# Designing a minibinder against a DUF6323 family protein

The target is a DUF6323 family protein from Halanaerobiaceae, or possibly one domain of it.

Target sequence: METNLSSKKYGLKLTEKDVSEIIKDRERVLNHQGRVELDIKVTVKIIEFLYSSPYVNQDNYSDTVIGLQEIFYYLKSETDDQIADDILLNKIFKLYENICAGSLELLRGREADKLINKIKYQDPDKEVADA

Starting binder: SSEEEAEEEIKKLKEETIAEAKALAKEIKELFKRLEEEEDEEEREELEEEIEYLKTIQYKLVEALKFLTFKGVSPEESLYEFKEEMEEVEEILQ

Modelled complex:
Amino acid sequence: METNLSSKKYGLKLTEKDVSEIIKDRERVLNHQGRVELDIKVTVKIIEFLYSSPYVNQDNYSDTVIGLQEIFYYLKSETDDQIADDILLNKIFKLYENICAGSLELLRGREADKLINKIKYQDPDKEVADA
Amino acid sequence: SSEEEAEEEIKKLKEETIAEAKALAKEIKELFKRLEEEEDEEEREELEEEIEYLKTIQYKLVEALKFLTFKGVSPEESLYEFKEEMEEVEEILQ
């Protein structure tokens, strides 16, 4: 319900089917990791971020929400919940927009590995934007 | 050394390719906005064709970028593969 309001402003839309699939995917990931989250704040932030992204259009909006949602919980799990959700989200968003050039494949692969290592073994607050 | 020169070139090409991919993505997004408002079927078909053309280029730009981020090969090999992929992009453009 809230996601439809935030997505309508500039032509990008999530249908009821899209929203249902996004929520289903979130529940699947949470269940797989044994997590319980009562709100959808992470998902909403991803939807709002991608609405303004130059890399997102009507053909890929829903799939990209799902992809970043999966990447977020993967990274959260791999880093043993050591980093606050908002900080992790912002690091993911910066990688997606800059070094990954909107490619989920690049983000899932090498850039995710780099970020995991940085968070676990270095300074999790450092910028990751270096090319 | 030639390795250091290749690494410097890779960094420059990464930044340039990322900027090109972003500019192209913005153009594609603008075409989707125009398509949303267009009612004439012929104009809609022309917009859809342009979108697919630009998406093909976008895909290849990202593929080229992958060669510059791949660490399993030497810098010179990364540059070779990148340049080969960019020749395909240039052929699509003309």

All structures here are computed, so every effect on binding is a prediction rather than a measurement.

## Helices 1 and 2 and the loop beyond

The first variant is I28L+K55A+F70H. In the binder, I28 grazes target N57, K55 forms a salt bridge with target D59, and F70 rests against target R110. The result is a large predicted loss, with no reliable bound pose, so the starting binder remains the working design. Removing the salt bridge is a plausible cause, though the three mutations cannot be separated.

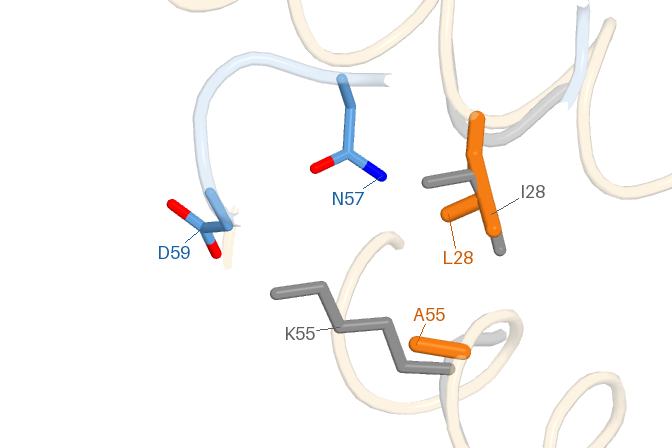
K55A and I28L on the starting pose near target N57 and D59, with old side chains gray, new ones orange and target residues blue. Here and below, any dashes link polar atoms that lie close in one sampled model; a bond that most other predictions lack is treated as absent in the text.

In T69L+E81L, the binder's T69 has a backbone hydrogen bond to target R110, while E81, on helix 3, has no lasting contact. This variant is predicted to bind more tightly and becomes the working design. L69 packs against target I99 and L106, and L81 stays off the interface. Leucine probably covers that nonpolar patch better than threonine, although E81L could help indirectly.

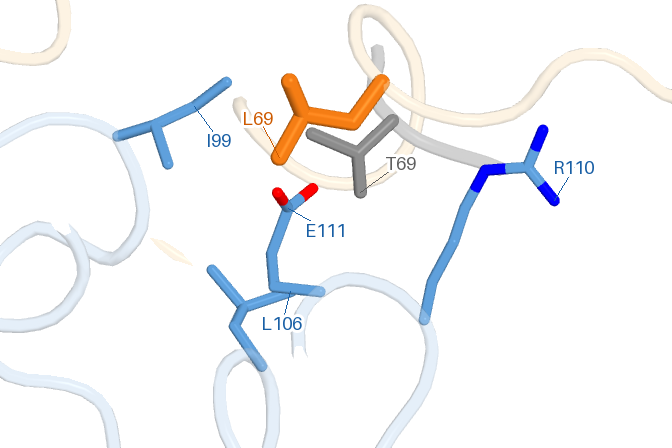
T69L with target I99, L106, R110 and E111.

Next, I18F+K29Y changes two helix 1 residues. I18 lies against target N98 and I99, and K29 hydrogen-bonds to the backbone of target Y51, S53 and V56. Predicted binding falls sharply, no convincing pose emerges, and the variant is dropped. Tyrosine probably cannot replace a lysine ammonium group that serves several backbone carbonyls at once.

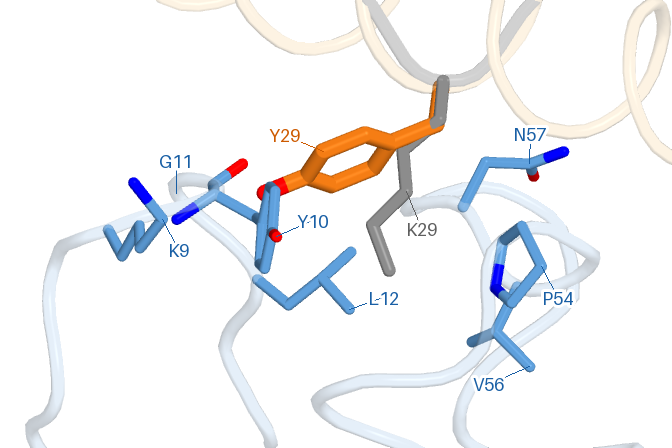
K29Y on the working design's pose, near target P54, V56 and N57.

I18L+F32D+V62E alters the binder's contacts with target N98 and I99 (I18), N57 and D59 (F32), and L106 (V62). The predicted loss is large, and the working design stays. The model finds no dependable pose, perhaps because the new carboxylates would sit beside the target's acidic D59 and nonpolar L106.

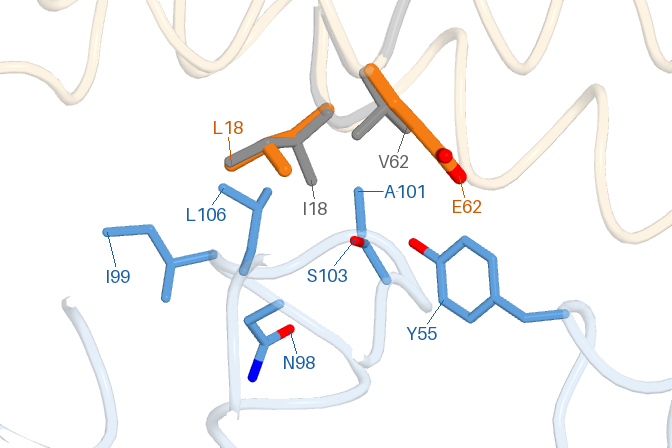
I18L and V62E on the working design's pose, near target N98, I99 and L106.

## The edges near target G11 and E105

In E36K+K66Q, binder E36 only brushes target G11, while K66 pairs with target E105 and leans on L106. Predicted binding is essentially unchanged, and neither mutation is kept. K36 gains a hydrogen bond to the G11 backbone but approaches the target's like-charged K13. Q66 still touches L106 without the salt bridge, suggesting that this bridge is dispensable.

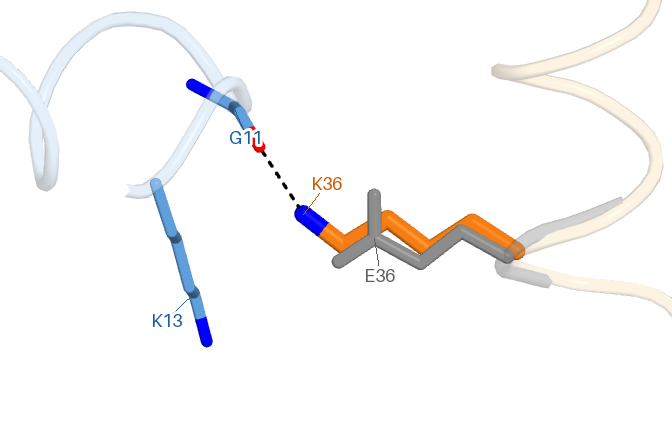
E36K with target G11 and K13.

A21W+E36Q+K66R revisits those two residues and adds binder A21, which lightly touches target Y55 and A101. It is predicted to bind far worse, lacks a credible pose, and is set aside. Arginine preserves the charge at 66, so suspicion falls on tryptophan crowding the space that alanine occupies.

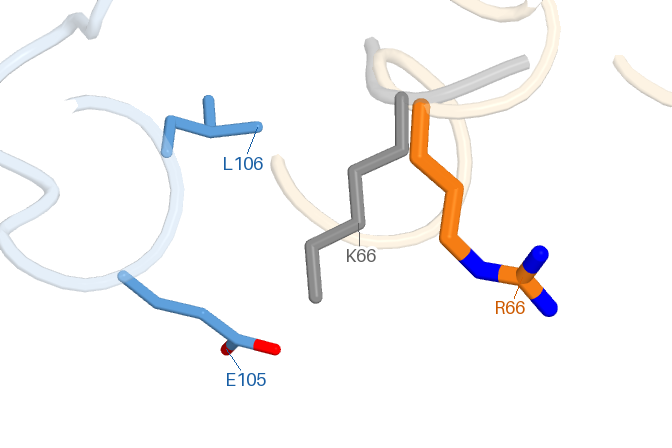
K66R on the working design's pose, near target E105 and L106.

## Helix 1 along the target's P54–D59 loop

A21G+A25S+F32A changes A21, the neighboring A25 that packs against target Y55, and F32 over target N57 and D59. A large predicted loss follows, with no settled pose, and the working design stands. Together these mutations remove nonpolar surface, and glycine and serine may also weaken the helix.

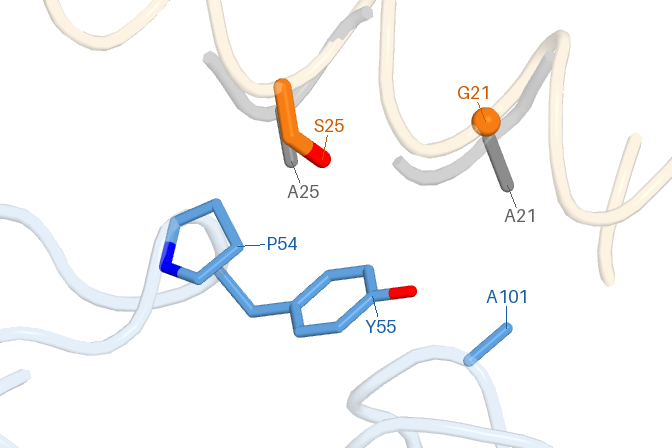
A25S and A21G on the working design's pose, near target P54, Y55 and A101.

A21I+K22R+K55D+V62A spans both helices. Besides A21, it replaces binder K22 on target P54 and Y55, K55 paired with target D59, and V62 on target L106. The variant is predicted to bind much more weakly and is discarded. No pose is trustworthy, but aspartate at 55 would be expected to turn an attraction into a repulsion.

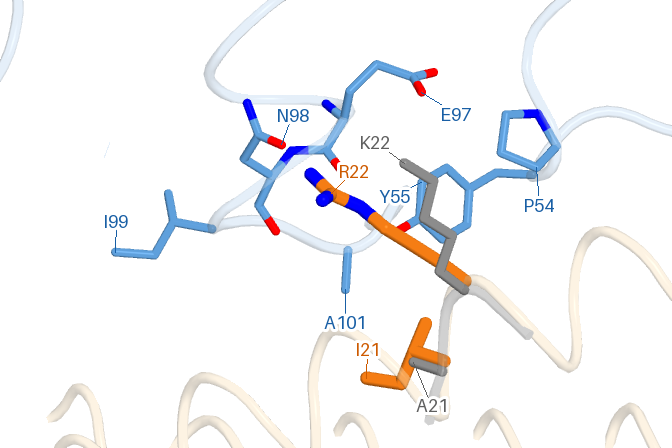
K22R and A21I on the working design's pose, near target P54, Y55 and A101.

K29D+K33R+L65F+K66A replaces K29 with its backbone hydrogen bonds, and K66 with its bridge to target E105. Binder K33 skims target Y10, and L65 skims target I99, A101 and L106. Predicted binding drops steeply, without a reliable pose, so nothing carries forward. K29D is a likely contributor, since a carboxylate cannot donate hydrogen bonds to carbonyls.

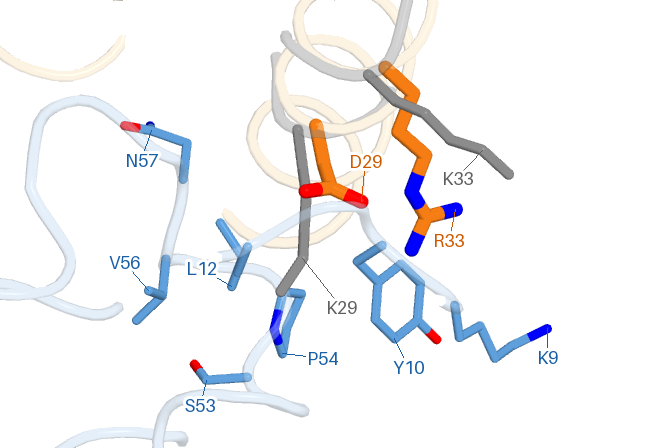
K29D and K33R on the working design's pose, near target Y10, S53 and V56.

## Charged contacts along helix 2 and its loop

K33T+K55A+Q58A+K66V changes the binder's partners for target D59 (K55) and E105 (K66), plus its light contacts with target Y10 (K33) and Y55 (Q58). It brings a large predicted loss and no convincing pose, and is dropped. Because K66Q was tolerated earlier, the missing K55 bridge is the stronger suspect.

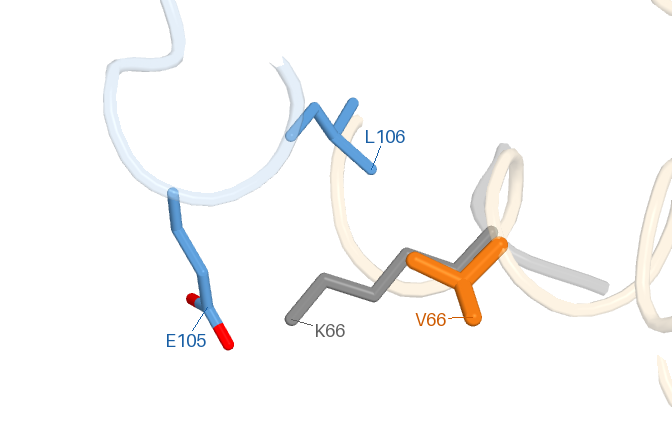
K66V on the working design's pose, near target E105 and L106.

In E27K+F70D+K71D, binder E27 and F70 have no persistent contact in the working design, and K71 lies against target R110. This is a predicted gain, and all three mutations are kept. D70 forms a salt bridge with target R110 and D71 with target K114, while K27 makes no steady contact. The loop now complements a positive patch, which probably explains the improvement.

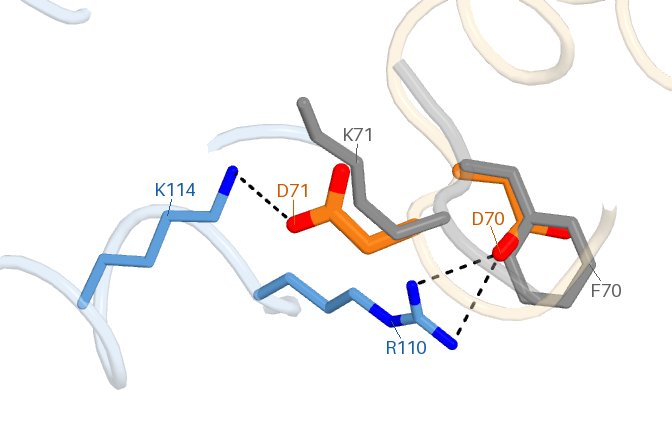
K71D and F70D with target R110 and K114.

## The surface around target A101 and L106

T56A+V62H+L65I+K66G reshapes helix 2. T56 has no stable contact, V62 touches target S103 and L106, L65 touches L106, and K66 contacts both E105 and L106. The variant is predicted to bind better and becomes the working design. H62 hydrogen-bonds to the target's A101 backbone and packs against S103, I65 retains L106, G66 only grazes it, and A56 stays clear. Binder L69 also gains contacts with target E111 and K114. The new hydrogen bonds may outweigh the lost salt bridge, though no mutation is tested alone.

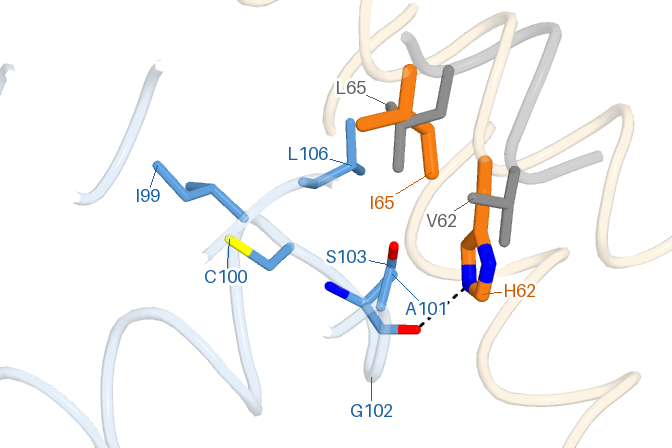
V62H and L65I with target I99, A101, S103 and L106.

K29N+E36A+I65P comes next. K29 now bonds to the backbone of target S53 and V56, E36 brushes target Y10 and Q58, and I65 sits on target L106. The predicted loss is large, and the variant is rejected. N29 bonds to P54 and V56 instead, A36 still skims Y10, and P65 leaves L106, just grazing target I99. Proline probably distorts helix 2, which could explain why L69 also loses its hydrogen bond to target K114.

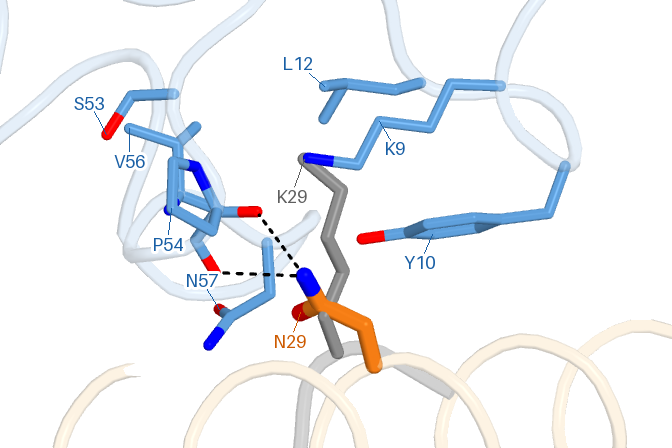
K29N with target S53, P54, V56 and N57.

## The surface around target Y55 and A101

A21W+K22E replaces the binder alanine beside target Y55 and A101 and the lysine lying over target P54 and Y55. It is predicted to bind far more weakly, with no dependable pose, and the working design holds. Crowding by tryptophan again seems plausible, though glutamate may also fit poorly.

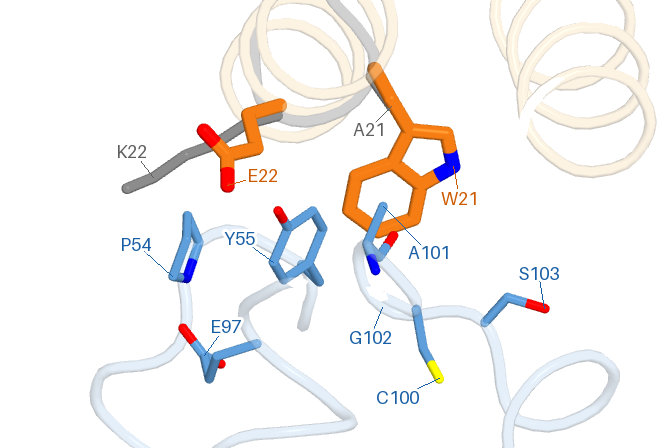
A21W and K22E on the working design's pose, near target P54, Y55 and A101.

I18F+K22F+A25M+I65L changes the residues covering target N98 and I99 (I18), P54 and Y55 (K22), Y55 (A25) and L106 (I65). The outcome is a predicted loss, so it is not kept. The binder adopts a different pose, with F18, F22 and M25 all against target Y61, and L65 without steady contact. The bulkier helix 1 face may no longer fit the original site.

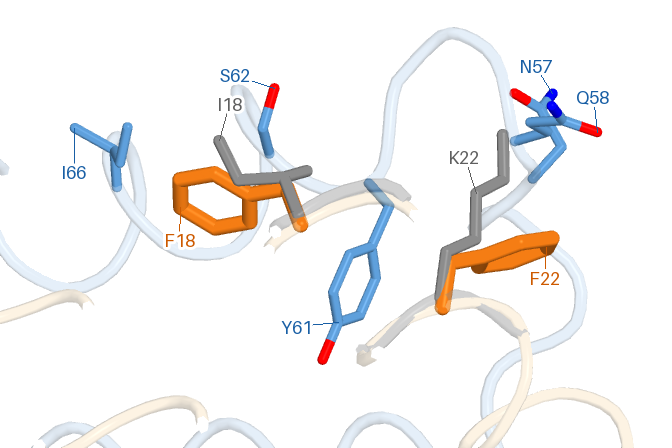
I18F and K22F near target N57, Q58, Y61, S62 and I66, with the old binder laid onto the new pose.

In A21I+H62L+G66A+D71E, binder A21 and G66 have glancing contacts with target A101 and L106 respectively, H62 bonds to the A101 backbone, and D71 pairs with target K114. This variant is predicted to bind worse and is left behind. I21 packs against A101, A66 still grazes L106, and E71 keeps the salt bridge. L62 touches target S103 but cannot make histidine's hydrogen bond. That may explain the loss, along with the vanished contacts of binder I18 with target N98 and I65 with L106.

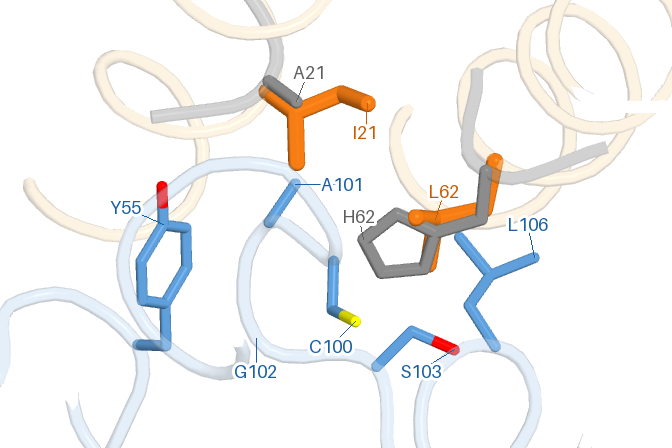
H62L and A21I with target Y55, A101, S103 and L106.

## What the target wants

The best design combines T69L+E81L, E27K+F70D+K71D and T56A+V62H+L65I+K66G. It has a confidently modeled interface and is predicted to bind far better than the starting binder.

Final binder: SSEEEAEEEIKKLKEETIAEAKALAKKIKELFKRLEEEEDEEEREELEEEIEYLKAIQYKLHEAIGFLLDDGVSPEESLYLFKEEMEEVEEILQ

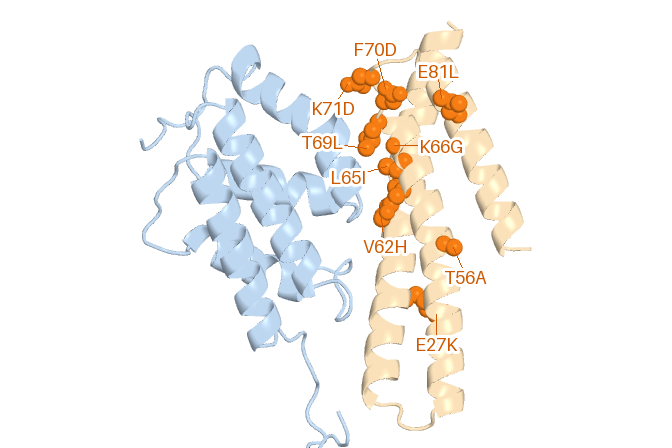
The final complex, with the target pale blue, the binder pale orange and side chains that differ from the start as orange spheres.

These preferences are inferred from mutations made in groups. On binder helix 1, the predictions favor keeping I18 against target N98 and I99, alanines at 21 and 25 beside target Y55, and K22 and K26 over target P54. They also favor K29 donating hydrogen bonds to the target backbone and F32 covering target N57 and D59.

On helix 2, they favor lysine at 55 for target D59, histidine at 62 for the target's A101 backbone, and aliphatic side chains at 65 and 69 for target L106 and I99. In the following loop, acidic residues at 70 and 71 suit target R110 and K114. The bridge from position 66 to target E105 appears optional.

The predictions argue against bulky residues on the helix 1 face, replacing K29 or K55, acidic residues at 32 or 62, and proline within helix 2.